# Designing a minibinder for the calponin-homology domain of nuclear anchorage protein 1

This site on the calponin-homology (CH) domain of *Caenorhabditis elegans* nuclear anchorage protein 1 poses a problem of mixed chemistry. Hydrophobic side chains lie among serine, threonine and glutamine, along with several arginines. A binder has to cover the greasy surface while compensating polar groups for the water they lose.

Target sequence: QSVEQVFLRWINAEIGDLVGGRRVENMDKQWRDGILFCALVSRWRPDVISMREVTNANPRDNLELAFNLAHQHLGVRRLLAVEDMMIEKPDKRSVITYVSQFVRMFG

Starting binder, 65 residues: DNLEGLTPAERAELIRALKELISIIEDQYEAVKNSPGANSPPGRKLKQELRDLRAKFKEVLSRAQ

This is the structural model for those sequences.
């Protein structure tokens, strides 16, 4: 799917350093632990989320933090709920829609 | 969405991706429209946010074509 490929290139360019050079390869399973959403917020507001304190031990906490802070500090609308991500394979189209809101912030 | 300097192949890829993104947003809008609470204040706000997002990417698509 070409939109997924375009988003993955953009995401790796923008937040790859924040996630230790870990390659982002999908718009579904890798986003379940919330770390990538935290990295998107931290990219522009590192004072709001410090990636040093974000781990994979508490996926629900990461998701709640990222969605709340993205809304409060970056004006990102709540188009995706924590429960949408707390399943085996989240809907990649919903993730793409949510993440697309960050595009204007980087231009 | 910087359109300057794109090769024809890169431009074609961007156009396909934008059309797919717009279709995805439209499907999300239809899902909300058909849900319980679509006409409540939160439902109306969500629909408007999806319309605004669609409009943003339709504008980018127009410039890319």
């Amino acid at each position: 799917q070409s939109v997924e490929q375009v988003f993955l290139r953009w995401i790796n360019a923008e937040i790859g350093d924040l996630v230790g050079g870990r390659r982002v390869e999908n718009m579904d399973k890798q986003w379940r632990d919330g770390i990538l959403f935290c990295a998107l917020v931290s990219r522009w507001r590192p004072d709001v989320i410090s990636m040093r304190e974000v781990t994979n031990a508490n996926p629900r906490d990461n998701l709640e933090l990222a969605f709340n802070l993205a809304h409060q500090h970056l004006g990102v609308r709540r188009l995706l709920a924590v429960e949408d991500m707390m399943i085996e394979k989240p809907d990649k189209r919903s993730v793409i829609t949510y993440v697309s809101q960050f595009v204007r912030m980087f231009g | 969405d910087n359109l300057e300097g794109l090769t024809p192949a890169e431009r074609a890829e961007l156009i396909r991706a934008l059309k797919e993104l717009i279709s995805i947003i439209e499907d999300q809008y239809e899902a909300v429209k058909n849900s319980p609470g679509a006409n409540s204040p939160p439902g109306r706000k969500l629909k408007q946010e999806l319309r605004d997002l669609r409009a943003k990417f339709k504008e980018v698509l127009s410039r890319a074509q």

All structures and binding effects described here come from computation, and none has been measured in a laboratory.

The binder's first helix meets the beginning of the target chain, from S2 to R9, and the target helix carrying R93, T97 and S100. Its second helix lies against target S100 and Q101 and the loop residues R77 and L79. Each step makes one or more swaps in the working design, the best variant so far, and is judged against it.

## E20Q

With E20Q in helix 1, the modelled interaction gets weaker. Binder E20 hydrogen-bonds to target S2 and the backbone of S2 and V3, whereas the glutamine variant cannot be placed reliably. Backbone NH groups at the start of a helix suit a negative charge, which may be what the neutral amide lacks.

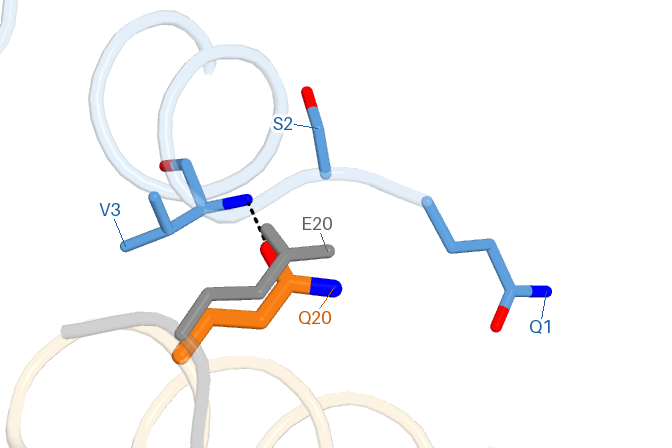
E20Q beside target Q1, S2 and V3, with the old side chain gray, the new one orange and target residues blue. Throughout, dashed lines are the polar contacts of just the one model drawn; some don't hold up in repeat predictions, and the text doesn't count them.

## I25E

I25E, also in helix 1, is predicted to impair binding severely. The isoleucine only grazes target T97, and the variant's binding geometry is uncertain. So slight a contact does not explain the loss, though a charge here might disturb the binder's own packing.

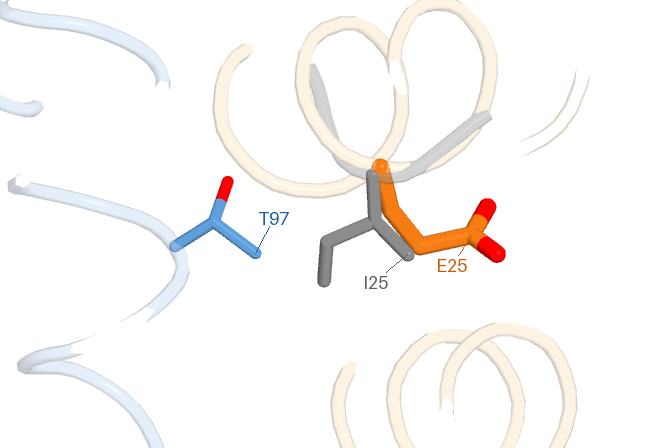
I25E near target T97, with the variant laid onto the earlier design's pose.

## E20R

Predicted affinity is far lower with E20R. No dependable arrangement emerges to replace the glutamate's hydrogen bonds to target S2 and V3. Reversing the charge costs more than removing it, consistent with a preference for an acid.

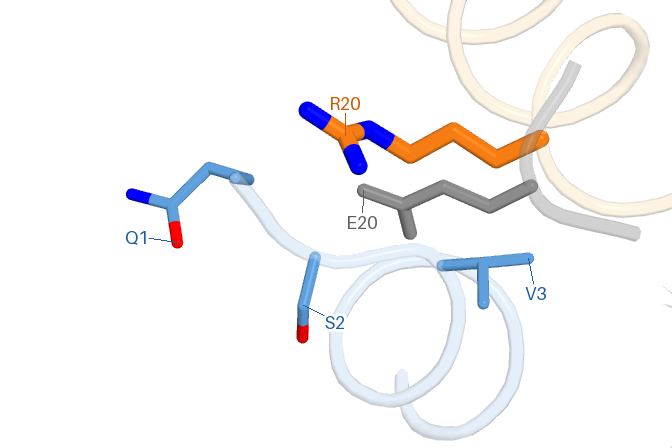
E20R with target Q1, S2 and V3.

## Q28N/E49R/L53F

The combination Q28N/E49R/L53F underperforms in silico. In the working design, Q28 of helix 1 hydrogen-bonds to target S94, while E49 and L53 of helix 2 rest against target R77 and Q101. The new contacts are uncertain. A shorter amide, charge repulsion or a bulky ring could each be responsible.

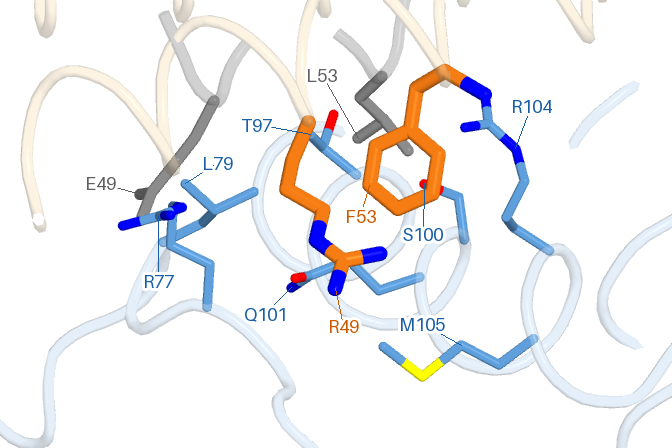
L53F and E49R among target residues including R77, L79 and Q101.

## Q28R

Q28R is expected to hurt binding. It removes the glutamine that bonds to target S94 and lies against T97, and leaves the binder's placement unresolved. A long, positive side chain may fit poorly so near target R93.

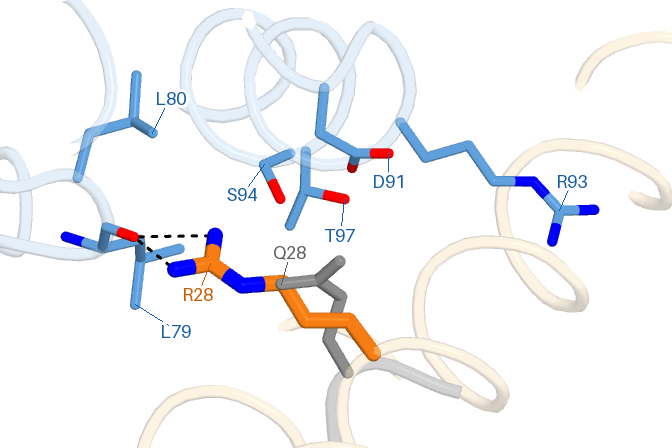
Q28R with target residues including D91, R93, S94 and T97.

## E20D

E20D leaves predicted affinity about the same. Aspartate keeps a hydrogen bond to target S2 and contact with V3, though the backbone bonds disappear. Taken with the glutamine and arginine results, this suggests that charge matters more than exact reach. E20 stays.

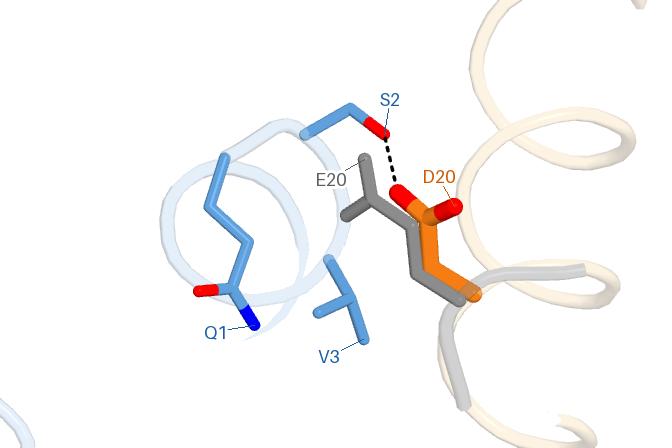
E20D next to target Q1, S2 and V3.

## K56Y

With K56Y in helix 2, the modelled interaction gets much stronger. Lysine hardly reaches target Q101, whereas tyrosine lies against target R104. An aromatic ring offers arginine a broad surface, and the swap also removes a positive charge near it, so both effects may contribute. Elsewhere, binder E20 and L46 gain packing with target S2 and L79, and binder K45 comes close to target R77. K56Y is carried forward.

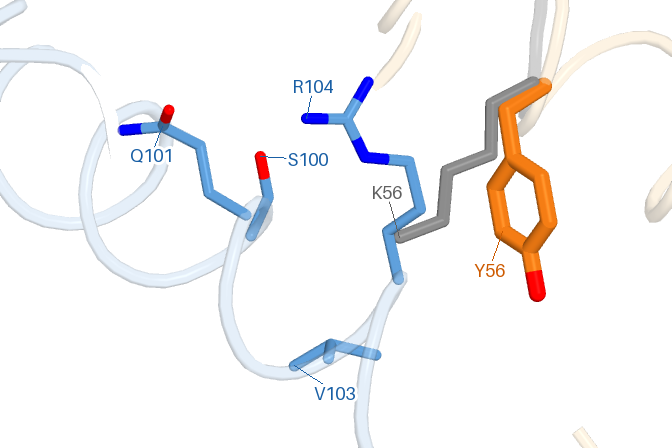
K56Y with target S100, Q101, V103 and R104.

## K45D

K45D in helix 2 makes little difference in silico and is not kept. It relieves the pairing of like charges with target R77, but the short aspartate scarcely reaches that arginine. The repulsion may cost little if water screens it.

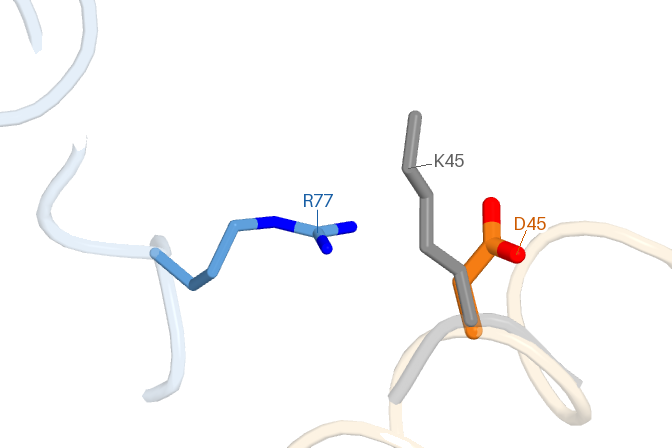
K45D beside target R77.

## Q28I

Q28I is predicted to impair binding greatly. Isoleucine still touches target T97 but cannot make the glutamine's hydrogen bonds, here to both S94 and T97. Covering these polar residues without offering a partner is a plausible penalty. Binder E49 also loses its salt bridge to target R77, and binder F57 its contact with target R104.

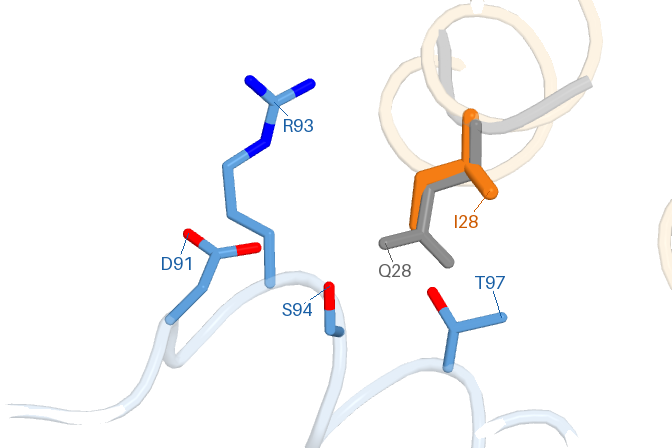
Q28I among target D91, R93, S94 and T97.

## S23E/P42L/L46Q

Predicted affinity is far higher with S23E/P42L/L46Q. In helix 2, Q46 preserves the leucine's contact with target L79 and adds a hydrogen bond to the backbone of target R78. Nearby L42 brushes R78, where proline had no steady contact, and position 23 in helix 1 remains at the fringe of target R93. Binder E49 trades its salt bridge with target R77 for packing against Q101, and binder F57 leaves target R104.

The backbone bond is an attractive explanation, since it does not depend on a flexible arginine side chain holding still, but no variant isolates it. All three swaps enter the working design.

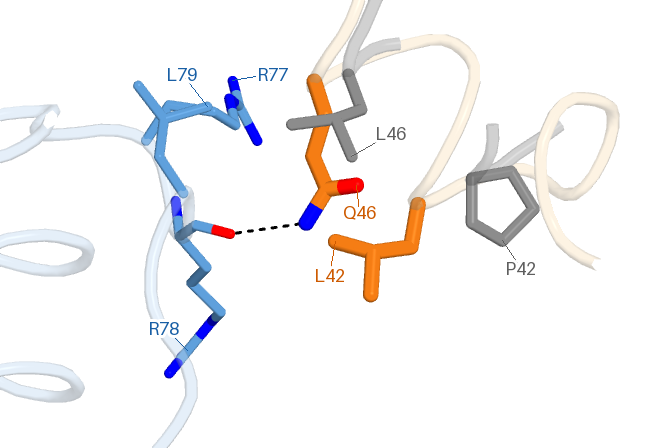
L46Q and P42L alongside target R77, R78 and L79.

## L42M

The modelled interaction is essentially unchanged by L42M. Leucine's marginal contact with target R78 gives way to no lasting contact, suggesting that this side chain contributes little directly. L42 stays.

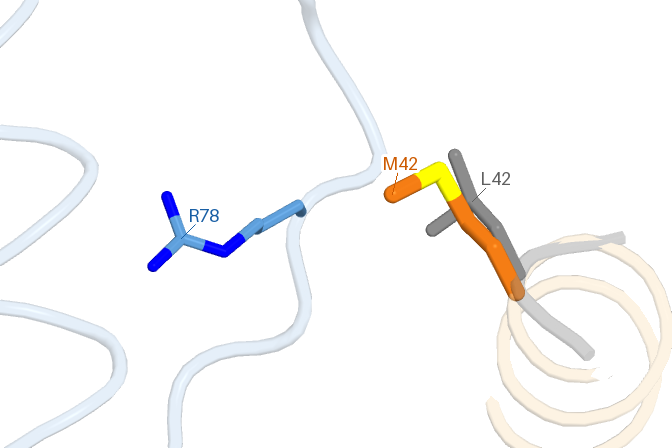
L42M near target R78.

## D1N/L21Y/E23R

D1N/L21Y/E23R underperforms by a wide margin in silico. Binder positions 1 and 23 have little contact before or after. In helix 1, Y21 keeps the leucine's contacts with target V3 and F7, reaches I96, and hydrogen-bonds to T97 and S100. However, binder R16 and E20 lose hydrogen bonds to target S2, and binder E13 leaves target V6. The larger ring may push the helix out of place, although the other swaps cannot be excluded.

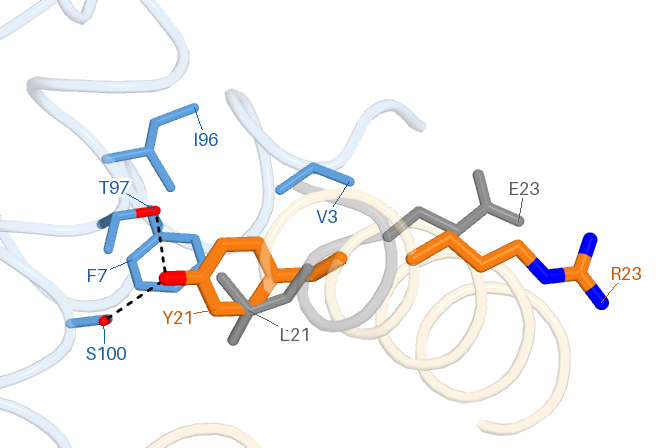
L21Y and E23R with target V3, F7, I96, T97 and S100.

## Q28S/L42W/Y56E

Q28S/L42W/Y56E is expected to hurt binding badly. Serine bonds to target T97 in place of S94, tryptophan finds no steady partner, and glutamate exchanges the tyrosine's contact with target R104 for a salt bridge to R77. Helix 1 also loses contacts with target S2 and V6. The new polar bonds apparently fail to compensate, but the loss cannot be assigned to one swap.

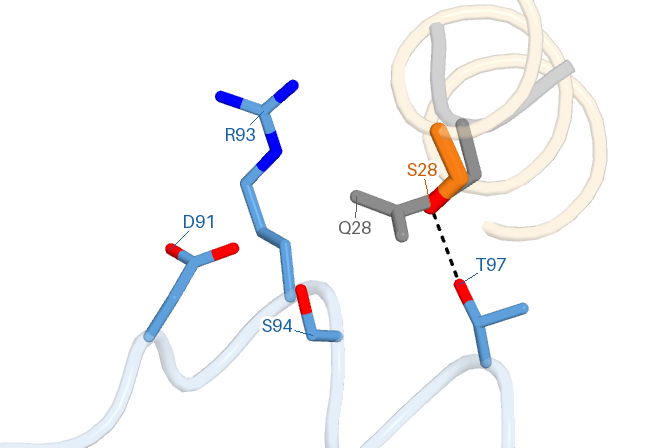
Q28S with target D91, R93, S94 and T97.

## E13Y

Predicted affinity holds level with E13Y in helix 1. Both side chains touch target V6, but tyrosine gives up the salt bridge to target R9 and spreads over S2 and Q5. The exchange appears roughly even, and E13 is retained.

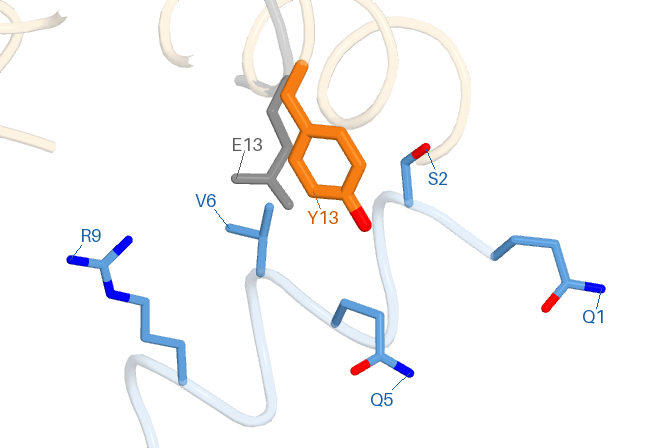
E13Y beside target Q1, S2, Q5, V6 and R9.

## D52Q/L53V/Y56W

With D52Q/L53V/Y56W in helix 2, the modelled interaction gets much weaker. Q52 meets target R77, whereas aspartate skimmed R104. The smaller V53 keeps target Q101 but loses R104, and W56 touches both, adding Q101 to the tyrosine's contact. On helix 1, R16 loses its bond to target S2, and A17 parts from S2 and V3. Repacking one helix may unseat the other, though the individual effects are unknown.

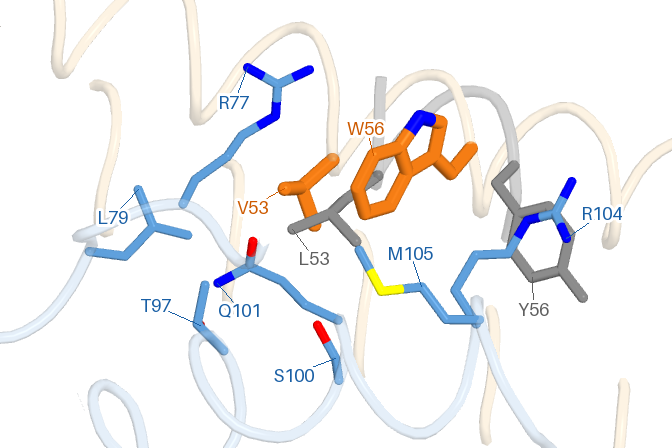
L53V and Y56W among target residues including R77, Q101 and R104.

## D1I

D1I, in the binder's N-terminal loop, is predicted to improve binding. Aspartate only skirts target V103 and G107, while isoleucine settles against V103. A nonpolar side chain probably covers the valine more readily than a strongly hydrated acid can. The swap is carried forward.

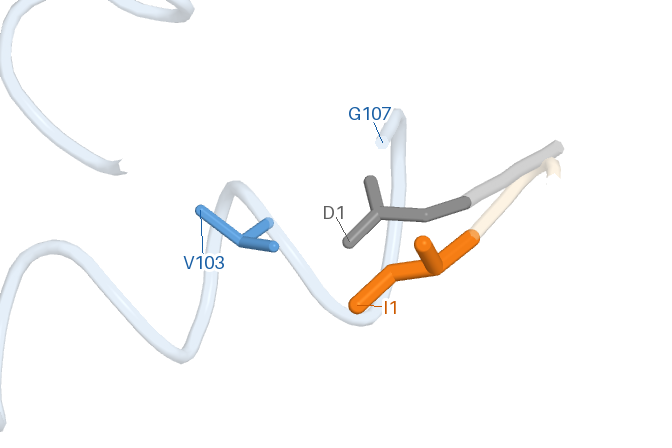
D1I with target V103 and G107.

## F57Y

F57Y in helix 2 performs on a par with the working design in silico. The ring stays on target S100, and the tyrosine hydrogen-bonds to the backbone of S100 and R104. Its contact with target V103 is lost, as is that of binder E49 with target Q101. The new bonds may merely repay the cost of dehydrating the hydroxyl. F57 stays.

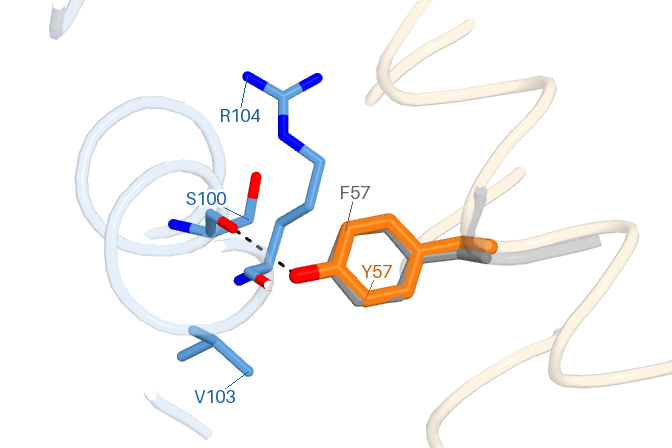
F57Y beside target S100, V103 and R104.

## K45E/D52E/F57Y

K45E/D52E/F57Y is expected neither to help nor to hurt. E45 turns a like-charge pairing with target R77 into a salt bridge, position 52 still hardly meets target R104, and Y57 makes its backbone bonds while keeping target V103. These favorable-looking contacts do not explain the flat result, though it agrees with the separate swaps at 45 and 57. None is kept.

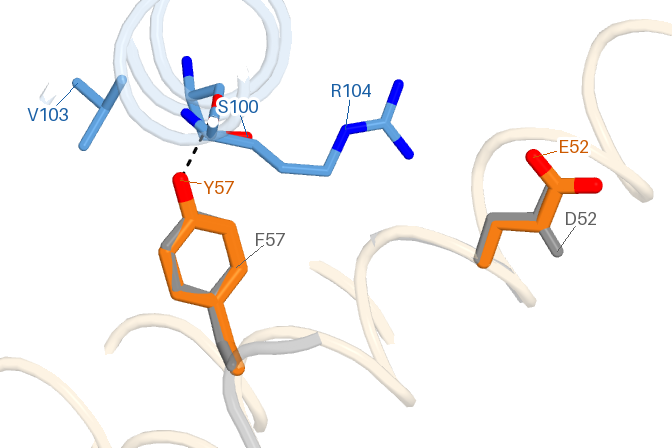
F57Y and D52E with target S100, V103 and R104.

## The resulting design

The best design overall carries D1I/S23E/P42L/L46Q/K56Y. It far outperforms the start in silico, and its interface is predicted with confidence.

Final sequence: INLEGLTPAERAELIRALKELIEIIEDQYEAVKNSPGANSPLGRKQKQELRDLRAYFKEVLSRAQ

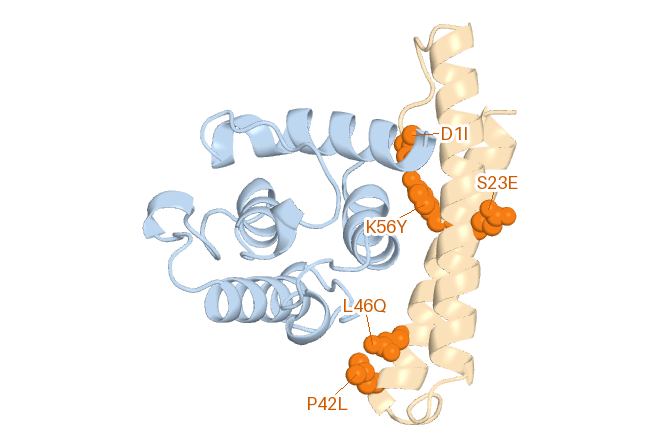
The whole final complex, with the target pale blue, the binder pale orange and side chains that differ from the start as orange spheres.

## What this target wants from a binder

On helix 1, the predictions favor an acid at position 20 facing target S2 and V3, and glutamine at 28 for target S94 and T97. Binder A17, L21 and I24 supply nonpolar packing, and D27 pairs with target R93, though none of these is varied alone.

On helix 2, the clearest preference is tyrosine at 56 against target R104. Binder L53 and F57 cover the same target helix, with tyrosine tolerated at 57. Glutamine at 46, bonded to the backbone of target R78, is supported as part of a group. At the binder's N terminus, the predictions prefer nonpolar isoleucine beside target V103.

Acids aimed at target R77 from position 45 bring no predicted gain. The models argue against glutamine or arginine at 20, glutamate at 25, and isoleucine or arginine at 28. They also disfavor combinations that gain local contacts while loosening helix 1 from the beginning of the target chain.